Biochemist: Which surface of the bacterial transcriptional regulator KdpE does this 89-residue minibinder cover?

The target sequence is: MSDTPRIRILIVDDEPQIVRALRINLKVRGYDVATAASGSEALRVAADFHPEIVLLDLGLPDFDGIDVIGGLRGWTDIPIVVLSARTDSADTVEALDAGADDFVTKPFEMDALLARLRAALRRGPRAVEEAVVQTDSFSVDLSTKTVTRDGKTVHLTRTEWGVLELLARNRGKLVSQKEILQTVWGPKHERETHYLRIYLGQLRQKLEDDPSQPRHLLTETGMGYRLV

The starting binder is: MREAVRQVIEVNREFRGRLSERAYNDVMEALERAYENAPEGLSPEEVKMRVNKIIMELPNLMDDVDENVVKDFLKAQFRQVERWVRENQ

Predicted complex (target, then binder):
Amino acid sequence: MSDTPRIRILIVDDEPQIVRALRINLKVRGYDVATAASGSEALRVAADFHPEIVLLDLGLPDFDGIDVIGGLRGWTDIPIVVLSARTDSADTVEALDAGADDFVTKPFEMDALLARLRAALRRGPRAVEEAVVQTDSFSVDLSTKTVTRDGKTVHLTRTEWGVLELLARNRGKLVSQKEILQTVWGPKHERETHYLRIYLGQLRQKLEDDPSQPRHLLTETGMGYRLV
Amino acid sequence: MREAVRQVIEVNREFRGRLSERAYNDVMEALERAYENAPEGLSPEEVKMRVNKIIMELPNLMDDVDENVVKDFLKAQFRQVERWVRENQ
Repeated sequence: MSDTPRIRILIVDDEPQIVRALRINLKVRGYDVATAASGSEALRVAADFHPEIVLLDLGLPDFDGIDVIGGLRGWTDIPIVVLSARTDSADTVEALDAGADDFVTKPFEMDALLARLRAALRRGPRAVEEAVVQTDSFSVDLSTKTVTRDGKTVHLTRTEWGVLELLARNRGKLVSQKEILQTVWGPKHERETHYLRIYLGQLRQKLEDDPSQPRHLLTETGMGYRLV
Repeated sequence: MREAVRQVIEVNREFRGRLSERAYNDVMEALERAYENAPEGLSPEEVKMRVNKIIMELPNLMDDVDENVVKDFLKAQFRQVERWVRENQ
């Protein structure tokens, strides 16, 4: 029964009684558990332990748990479930905007919290793909209307974004020149295919490793374009 | 549910020598309250959910007991509930 790799969970909370109850319940269920009592310890432990999910209290002694979320999101997309006594709607929004996957208030029932952890693990990094379209070279975030390359935001004009967004929402599928023009410029402009070529060239210049040999923003000659 | 809780009470008794006197008594009090308040007419799955919920909270009453003993206790309790479910399907 122990030949299967255990899922690694990091608990970040400075309340020893809560940590103890969580650790016992999680270990009984076959999880591998590490703990941290501060934000700085959490970042060190995460780097060494390689957790597959983090349970994070916002009320840490050394700095705001929001900063811990930000620190983790600089290098990982694992699920983060926030556990906090703070019930203010602004705190919830701030945590989710910083990259948390769920927010649970204290006090909590253990079975409910464990169910949320299981749900977050099932969704994993793959559950984010509907809002973020990731290629080998760049990442398109449809919810924030941003694109990043090498961890840095790439500036796109409104029209460039419109073209990229349509291709990203239809990843893997051919989008015709007519559909792109109608969607981005409107029905009166459906014959302006020369402009579309210009904008695809600009997108490739900004996002492809080699714009003359695109790997992601592909032309289907005479038909349209595809994001892969 | 009453029978499932009664069996969980028996597991507590089996652990008496491994628990502090306070933890044994506090757990027993919580389990006896659950026995007396147990609803009727639940499916085996509903009983499992309710009894497991109680078991998951028992470590809060056992803060003076070694963590490995509490872990063994919880495993024994969850196994007992699974046995009851098998026998009542």

Structural biologist: It covers a helical stretch of the target, where the nonpolar I24 and V28 lie among basic residues such as R20 and R23, and a neighbouring patch comprising E109, M110, D111 and L114. The binder meets these with helices 3 and 4 and the loop between them. All the structures and outcomes here are computed, and no experiment supports them.

Biochemist: Let's call the best design so far the reference. Against the starting binder, is D63P a help, a hindrance, or neither?

Structural biologist: A predicted help, so this variant becomes the reference. Position 63 lies in the connecting loop, and aspartate and proline both only graze the target's R20, so contacts don't explain the gain. Proline restricts the backbone and may steady the loop, where binder residues M62 and V65 make backbone hydrogen bonds to R20.

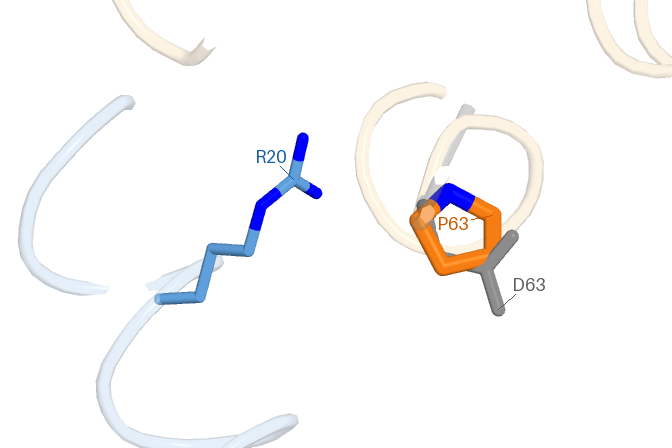
D63P beside target R20, with the old side chain in gray, the new one in orange and the target in blue. Throughout, dashed lines are the polar contacts of just the one model drawn; the discussion ignores those that don't recur across predictions.

Biochemist: Is the N60Y variant a better binder than the reference?

Structural biologist: Yes, it is predicted to be far better, and the edit carries forward. On helix 3, asparagine hardly reaches the target's A21, whereas tyrosine rests against both A21 and M110. The binder's P59 also gains contact with A21. The large ring probably fills space that asparagine leaves open.

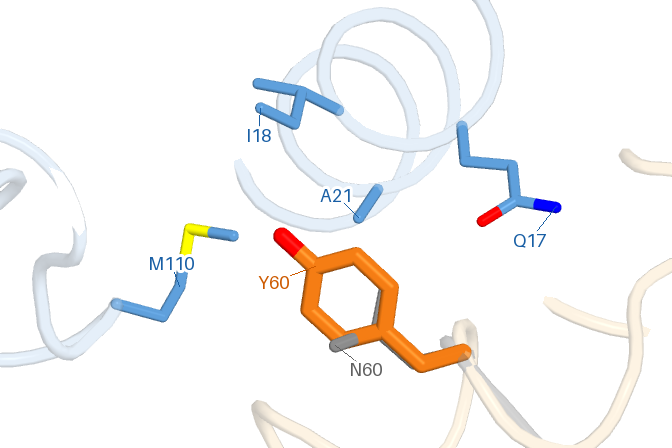
N60Y with target Q17, I18, A21 and M110.

Biochemist: Is F78M an upgrade?

Structural biologist: More of a sidegrade in the predictions, so F78 stays. This helix 4 phenylalanine lies against the target's V28. Methionine keeps that contact and adds target R29, while the binder's M56 gains packing with target N25 and R29. The extra contacts bring no evident benefit.

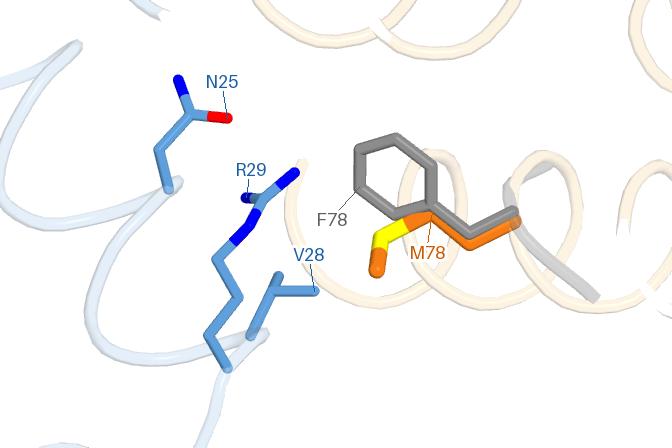
F78M with target N25, V28 and R29.

Biochemist: Give me a call on P59V: keep, cut, or indifferent?

Structural biologist: Cut; predicted binding worsens. P59, in helix 3, sits against the target's A21 and I24 and makes a backbone hydrogen bond to its R20. Valine preserves the packing but loses that bond, and a new contact between binder M56 and target N25 doesn't compensate. Proline may hold the backbone in a shape that suits the bond.

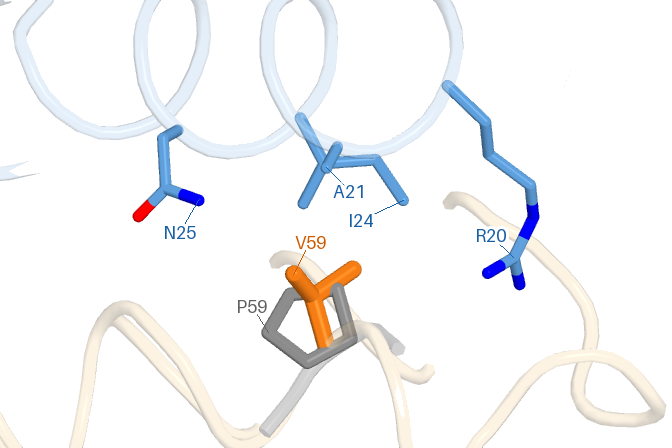
P59V with target R20, A21, I24 and N25.

Biochemist: How would you characterise the impact of P59L on the bound state?

Structural biologist: The modelled bound state is greatly destabilised. Proline fits against target R20, A21 and I24, but the leucine variant cannot be placed reliably, so its contacts are unknown. Leucine may be too bulky here, and it also lacks proline's backbone constraint.

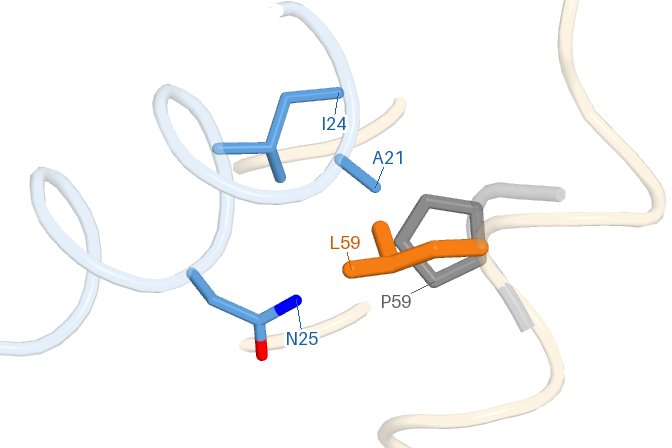
P59L laid onto the reference's pose, with target A21, I24 and N25.

Biochemist: Does the K53L variant bind more tightly or more loosely than the reference?

Structural biologist: Far more loosely, by prediction. K53, on helix 3, lies against the target's acidic E109 and D111 and forms a salt bridge with E109. With leucine, no dependable bound arrangement emerges. A bulky, greasy side chain is plausibly a poor neighbour for carboxylates, which prefer water or polar partners.

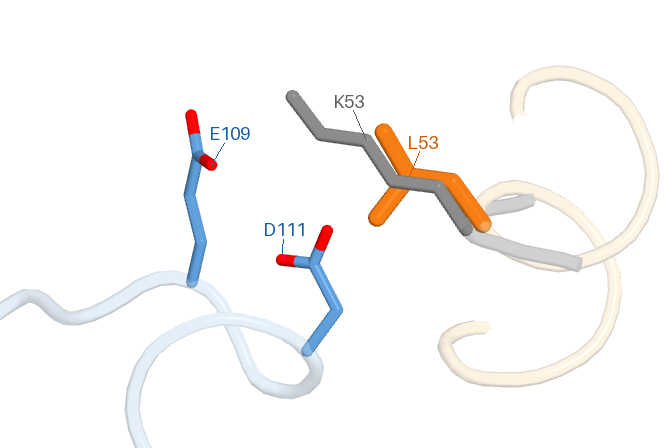
K53L with target E109 and D111.

Biochemist: What is your verdict on P59D: help, hindrance, or neither?

Structural biologist: A large hindrance to predicted binding. The binder's placement becomes uncertain, leaving no new contacts to compare. Aspartate would bring a charge to where proline meets the target's nonpolar A21 and I24. Since valine and leucine also lose, I infer that proline's particular shape matters as well as its nonpolar character.

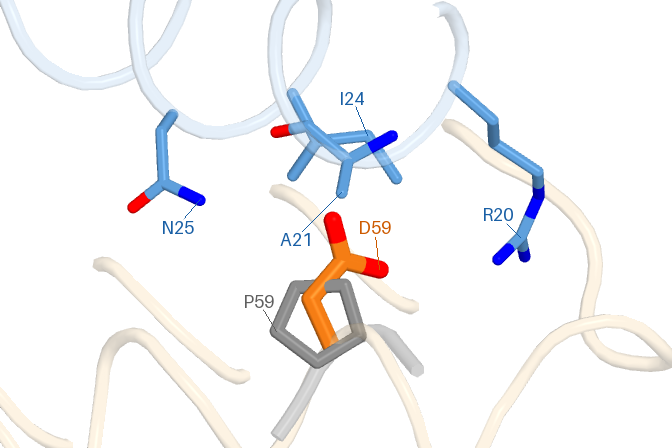
P59D laid onto the reference's pose, with target R20, A21, I24 and N25.

Biochemist: Does M56L make a better binder than the reference?

Structural biologist: No, they are predicted to be on par, and M56 stays. Both residues at this helix 3 position make a backbone hydrogen bond to the target's N25 and nestle against its M110 and D111. Leucine also reaches target L114, to no clear advantage.

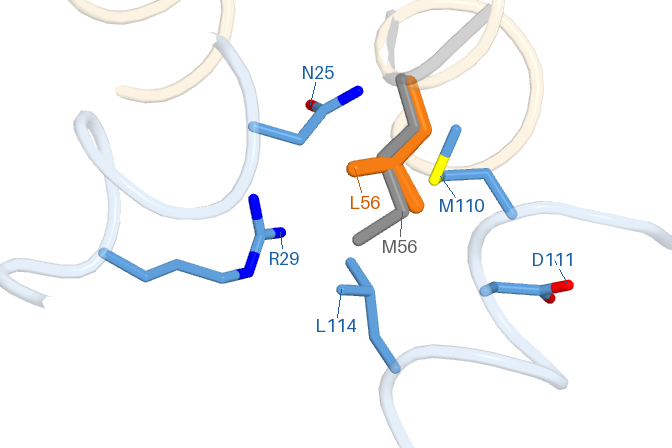
M56L with target N25, R29, M110, D111 and L114.

Biochemist: Is K71I an upgrade?

Structural biologist: Yes, a predicted upgrade, and it joins D63P and N60Y in the reference. On helix 4, lysine contacts the target's K27 and V28, and isoleucine adds I24. Nearby, the binder's E67 trades its packing and salt bridge with target R20 for packing with R23 and a salt bridge with K27. Isoleucine probably suits the nonpolar patch better, and removing a positive charge beside K27 may also help.

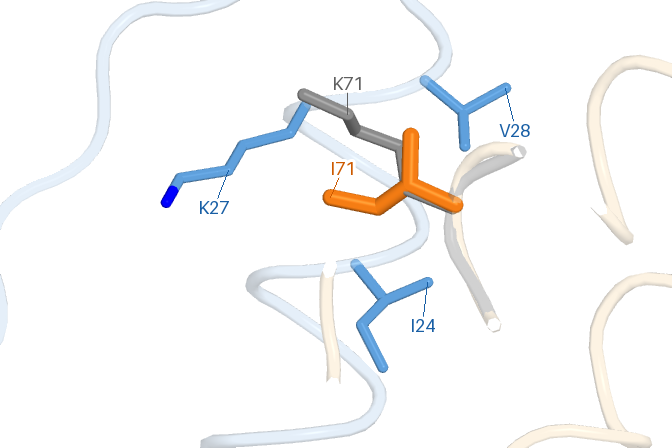
K71I with target I24, K27 and V28.

Biochemist: And F78M on this reference: keep, cut, or indifferent?

Structural biologist: Indifferent; computed binding is flat, so phenylalanine remains. Either side chain touches the target's V28. Binder M56 gains contacts with target N25, R29 and L114, while binder K53 loses its packing against target E109. In both backgrounds, methionine seems an adequate nonpolar partner for V28.

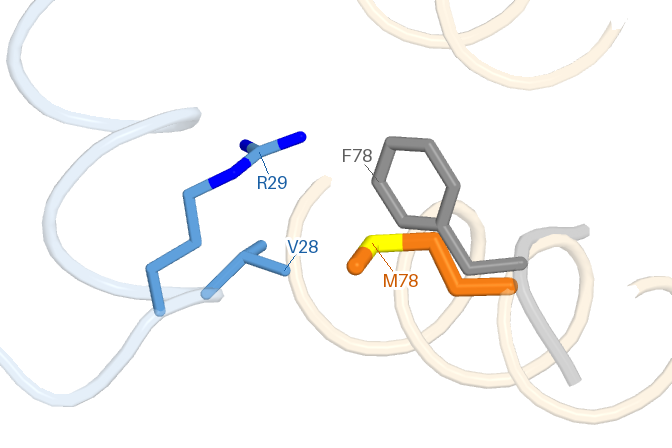
F78M with target V28 and R29.

Biochemist: What does I71V do to the bound state?

Structural biologist: Its predicted stability is essentially unaltered, and I71 stays. Valine is one carbon smaller but still reaches the target's I24, K27 and V28. That suggests either branched nonpolar side chain covers the patch well enough.

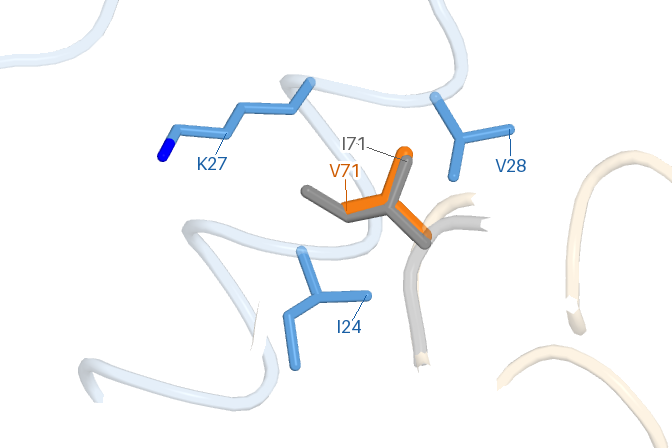
I71V with target I24, K27 and V28.

Biochemist: Does E67W make binding tighter or looser?

Structural biologist: Much looser, according to the prediction. E67, on helix 4, rests against the target's R23 and I24 and forms salt bridges with R23 and K27. The tryptophan variant has no trustworthy position on the target. Losing the negative charge is a likely cause, though the ring's bulk could contribute too.

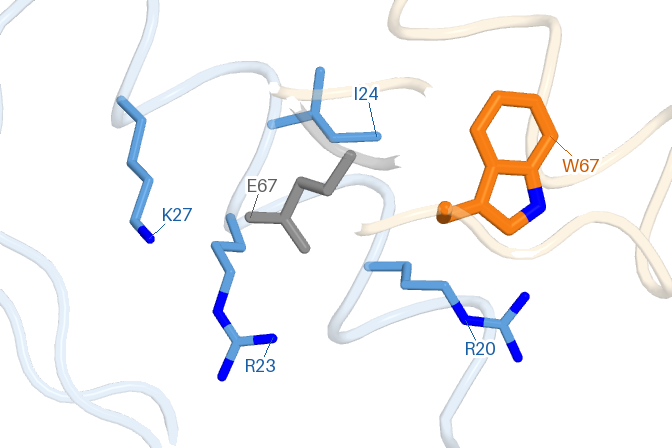
E67W with target R20, R23, I24 and K27.

Biochemist: Is K53R a help, a hindrance, or neither?

Structural biologist: Neither, really, for predicted binding, so lysine stays. Lysine touches both acidic target residues and pairs with E109, while arginine confines its packing and salt bridge to D111. A positive side chain can apparently use either partner.

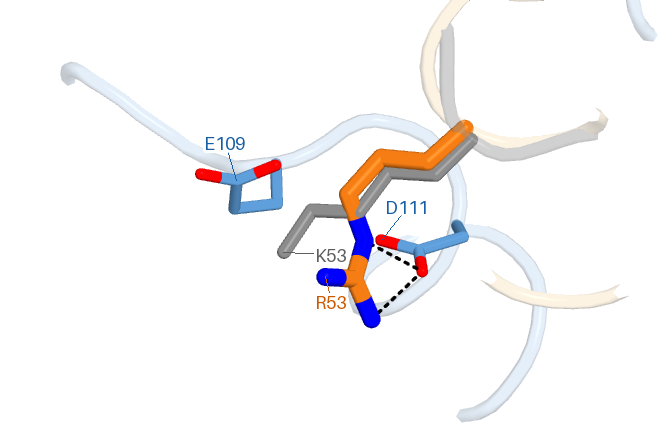
K53R with target E109 and D111.

Biochemist: Is the Y60I variant a better binder than the reference?

Structural biologist: No, it is expected to be poorer. In the current reference, tyrosine leans on the target's A21. Isoleucine makes no consistent target contact, and binder P59 loses its own contact with A21. As with asparagine, the shorter side chain seems to lack the reach, even though this one is hydrophobic.

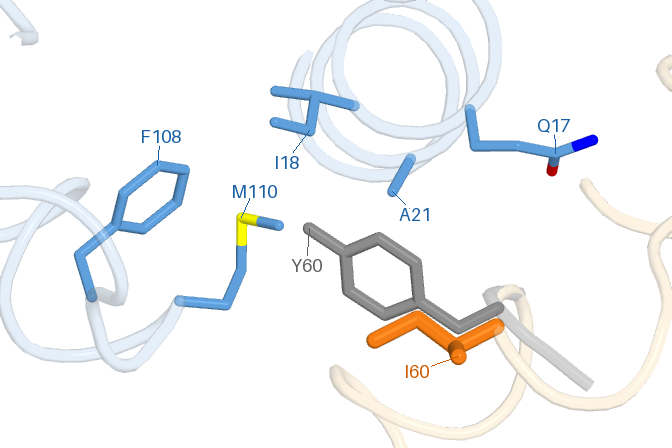
Y60I with target Q17, I18, A21, F108 and M110.

Biochemist: Is K53A an upgrade?

Structural biologist: No, a predicted sidegrade, and the reference stands. Alanine still touches the target's D111 but gives up both the packing and the salt bridge with E109. That bridge therefore looks dispensable, and its loss alone cannot explain the leucine result.

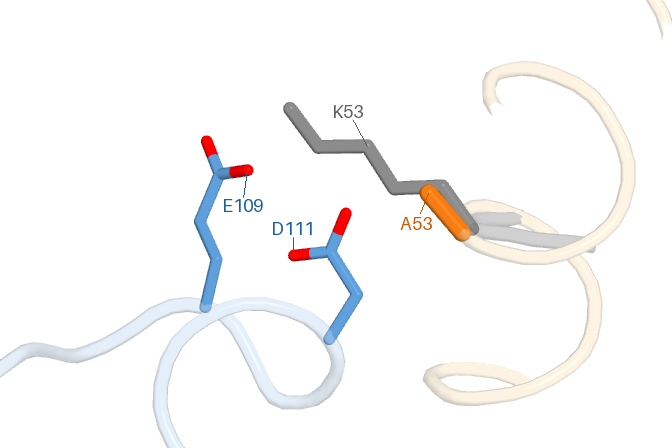
K53A with target E109 and D111.

Biochemist: What is your call on K53Y: keep, cut, or indifferent?

Structural biologist: Cut; modelled binding worsens. Tyrosine lies against the target's E109, without lysine's salt bridge or its contact with D111. Taken together, the variants suggest that this acidic patch accepts a long positive side chain or a very small one, but disfavours uncharged bulk. The contacts don't show why leucine fares worse than tyrosine.

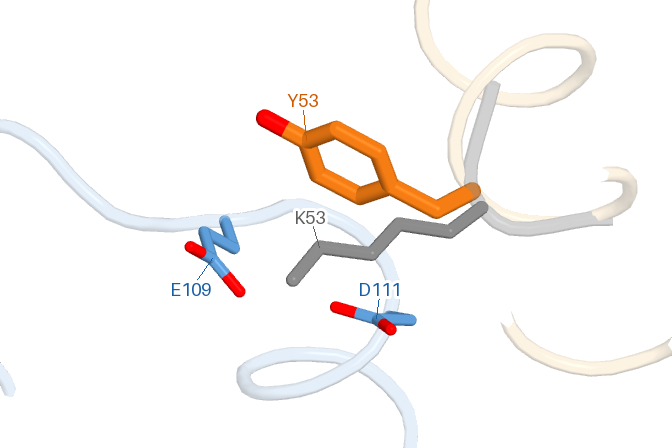
K53Y with target E109 and D111.

Biochemist: How does M56V affect the bound state?

Structural biologist: Its computed stability is about the same, so methionine remains. Valine keeps the backbone hydrogen bond to target N25 and the contacts with M110 and D111. It adds packing against N25, while binder K53 loses its packing with target E109. A backbone bond needs no particular side chain, which may partly explain why methionine, leucine and valine all serve.

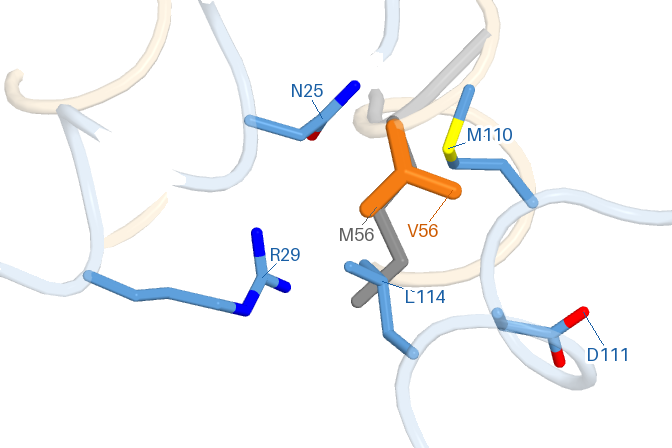
M56V with target N25, R29, M110, D111 and L114.

Biochemist: Which design comes out best overall?

Structural biologist: The one carrying D63P, N60Y and K71I. It is predicted to bind far better than the start, and its interface is modelled with confidence.

Its sequence is: MREAVRQVIEVNREFRGRLSERAYNDVMEALERAYENAPEGLSPEEVKMRVNKIIMELPYLMPDVDENVVIDFLKAQFRQVERWVRENQ

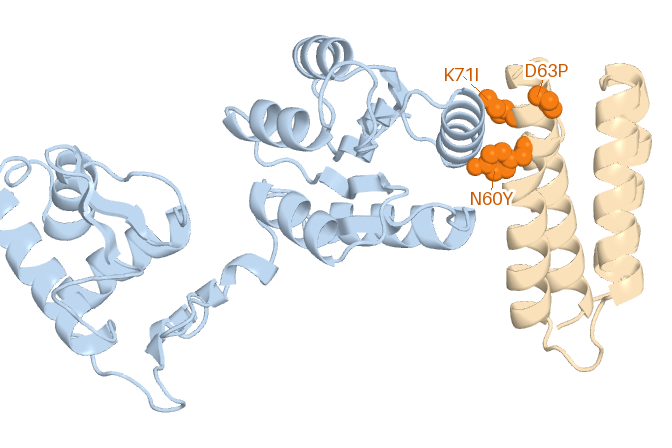
The whole final complex, with the target in pale blue, the binder in pale orange and the side chains from D63P, N60Y and K71I as orange spheres.

Biochemist: So what does this target want from a binder?

Structural biologist: The predictions favor well-fitted nonpolar cover over the target's A21, I24 and V28. On the binder, that means proline at 59, a side chain with tyrosine's reach at 60, and isoleucine or valine at 71. V70, L74, K75 and either phenylalanine or methionine at 78 complete that surface.

Around it, they favor glutamate at binder position 67, facing target R23 and K27, and proline at 63 in the loop. The backbones of binder residues 59, 62 and 65 hydrogen-bond to target R20, and binder E57 bonds to the backbone of target M110. There is more freedom at binder position 56, which takes methionine, leucine or valine, and at 53, which takes lysine, arginine or alanine.

The predictions argue against replacing the binder's P59 with valine, leucine or aspartate, shortening Y60 to isoleucine or asparagine, returning lysine to 71, exchanging E67 for tryptophan, or putting a bulky uncharged residue at 53 beside the target's acidic pair.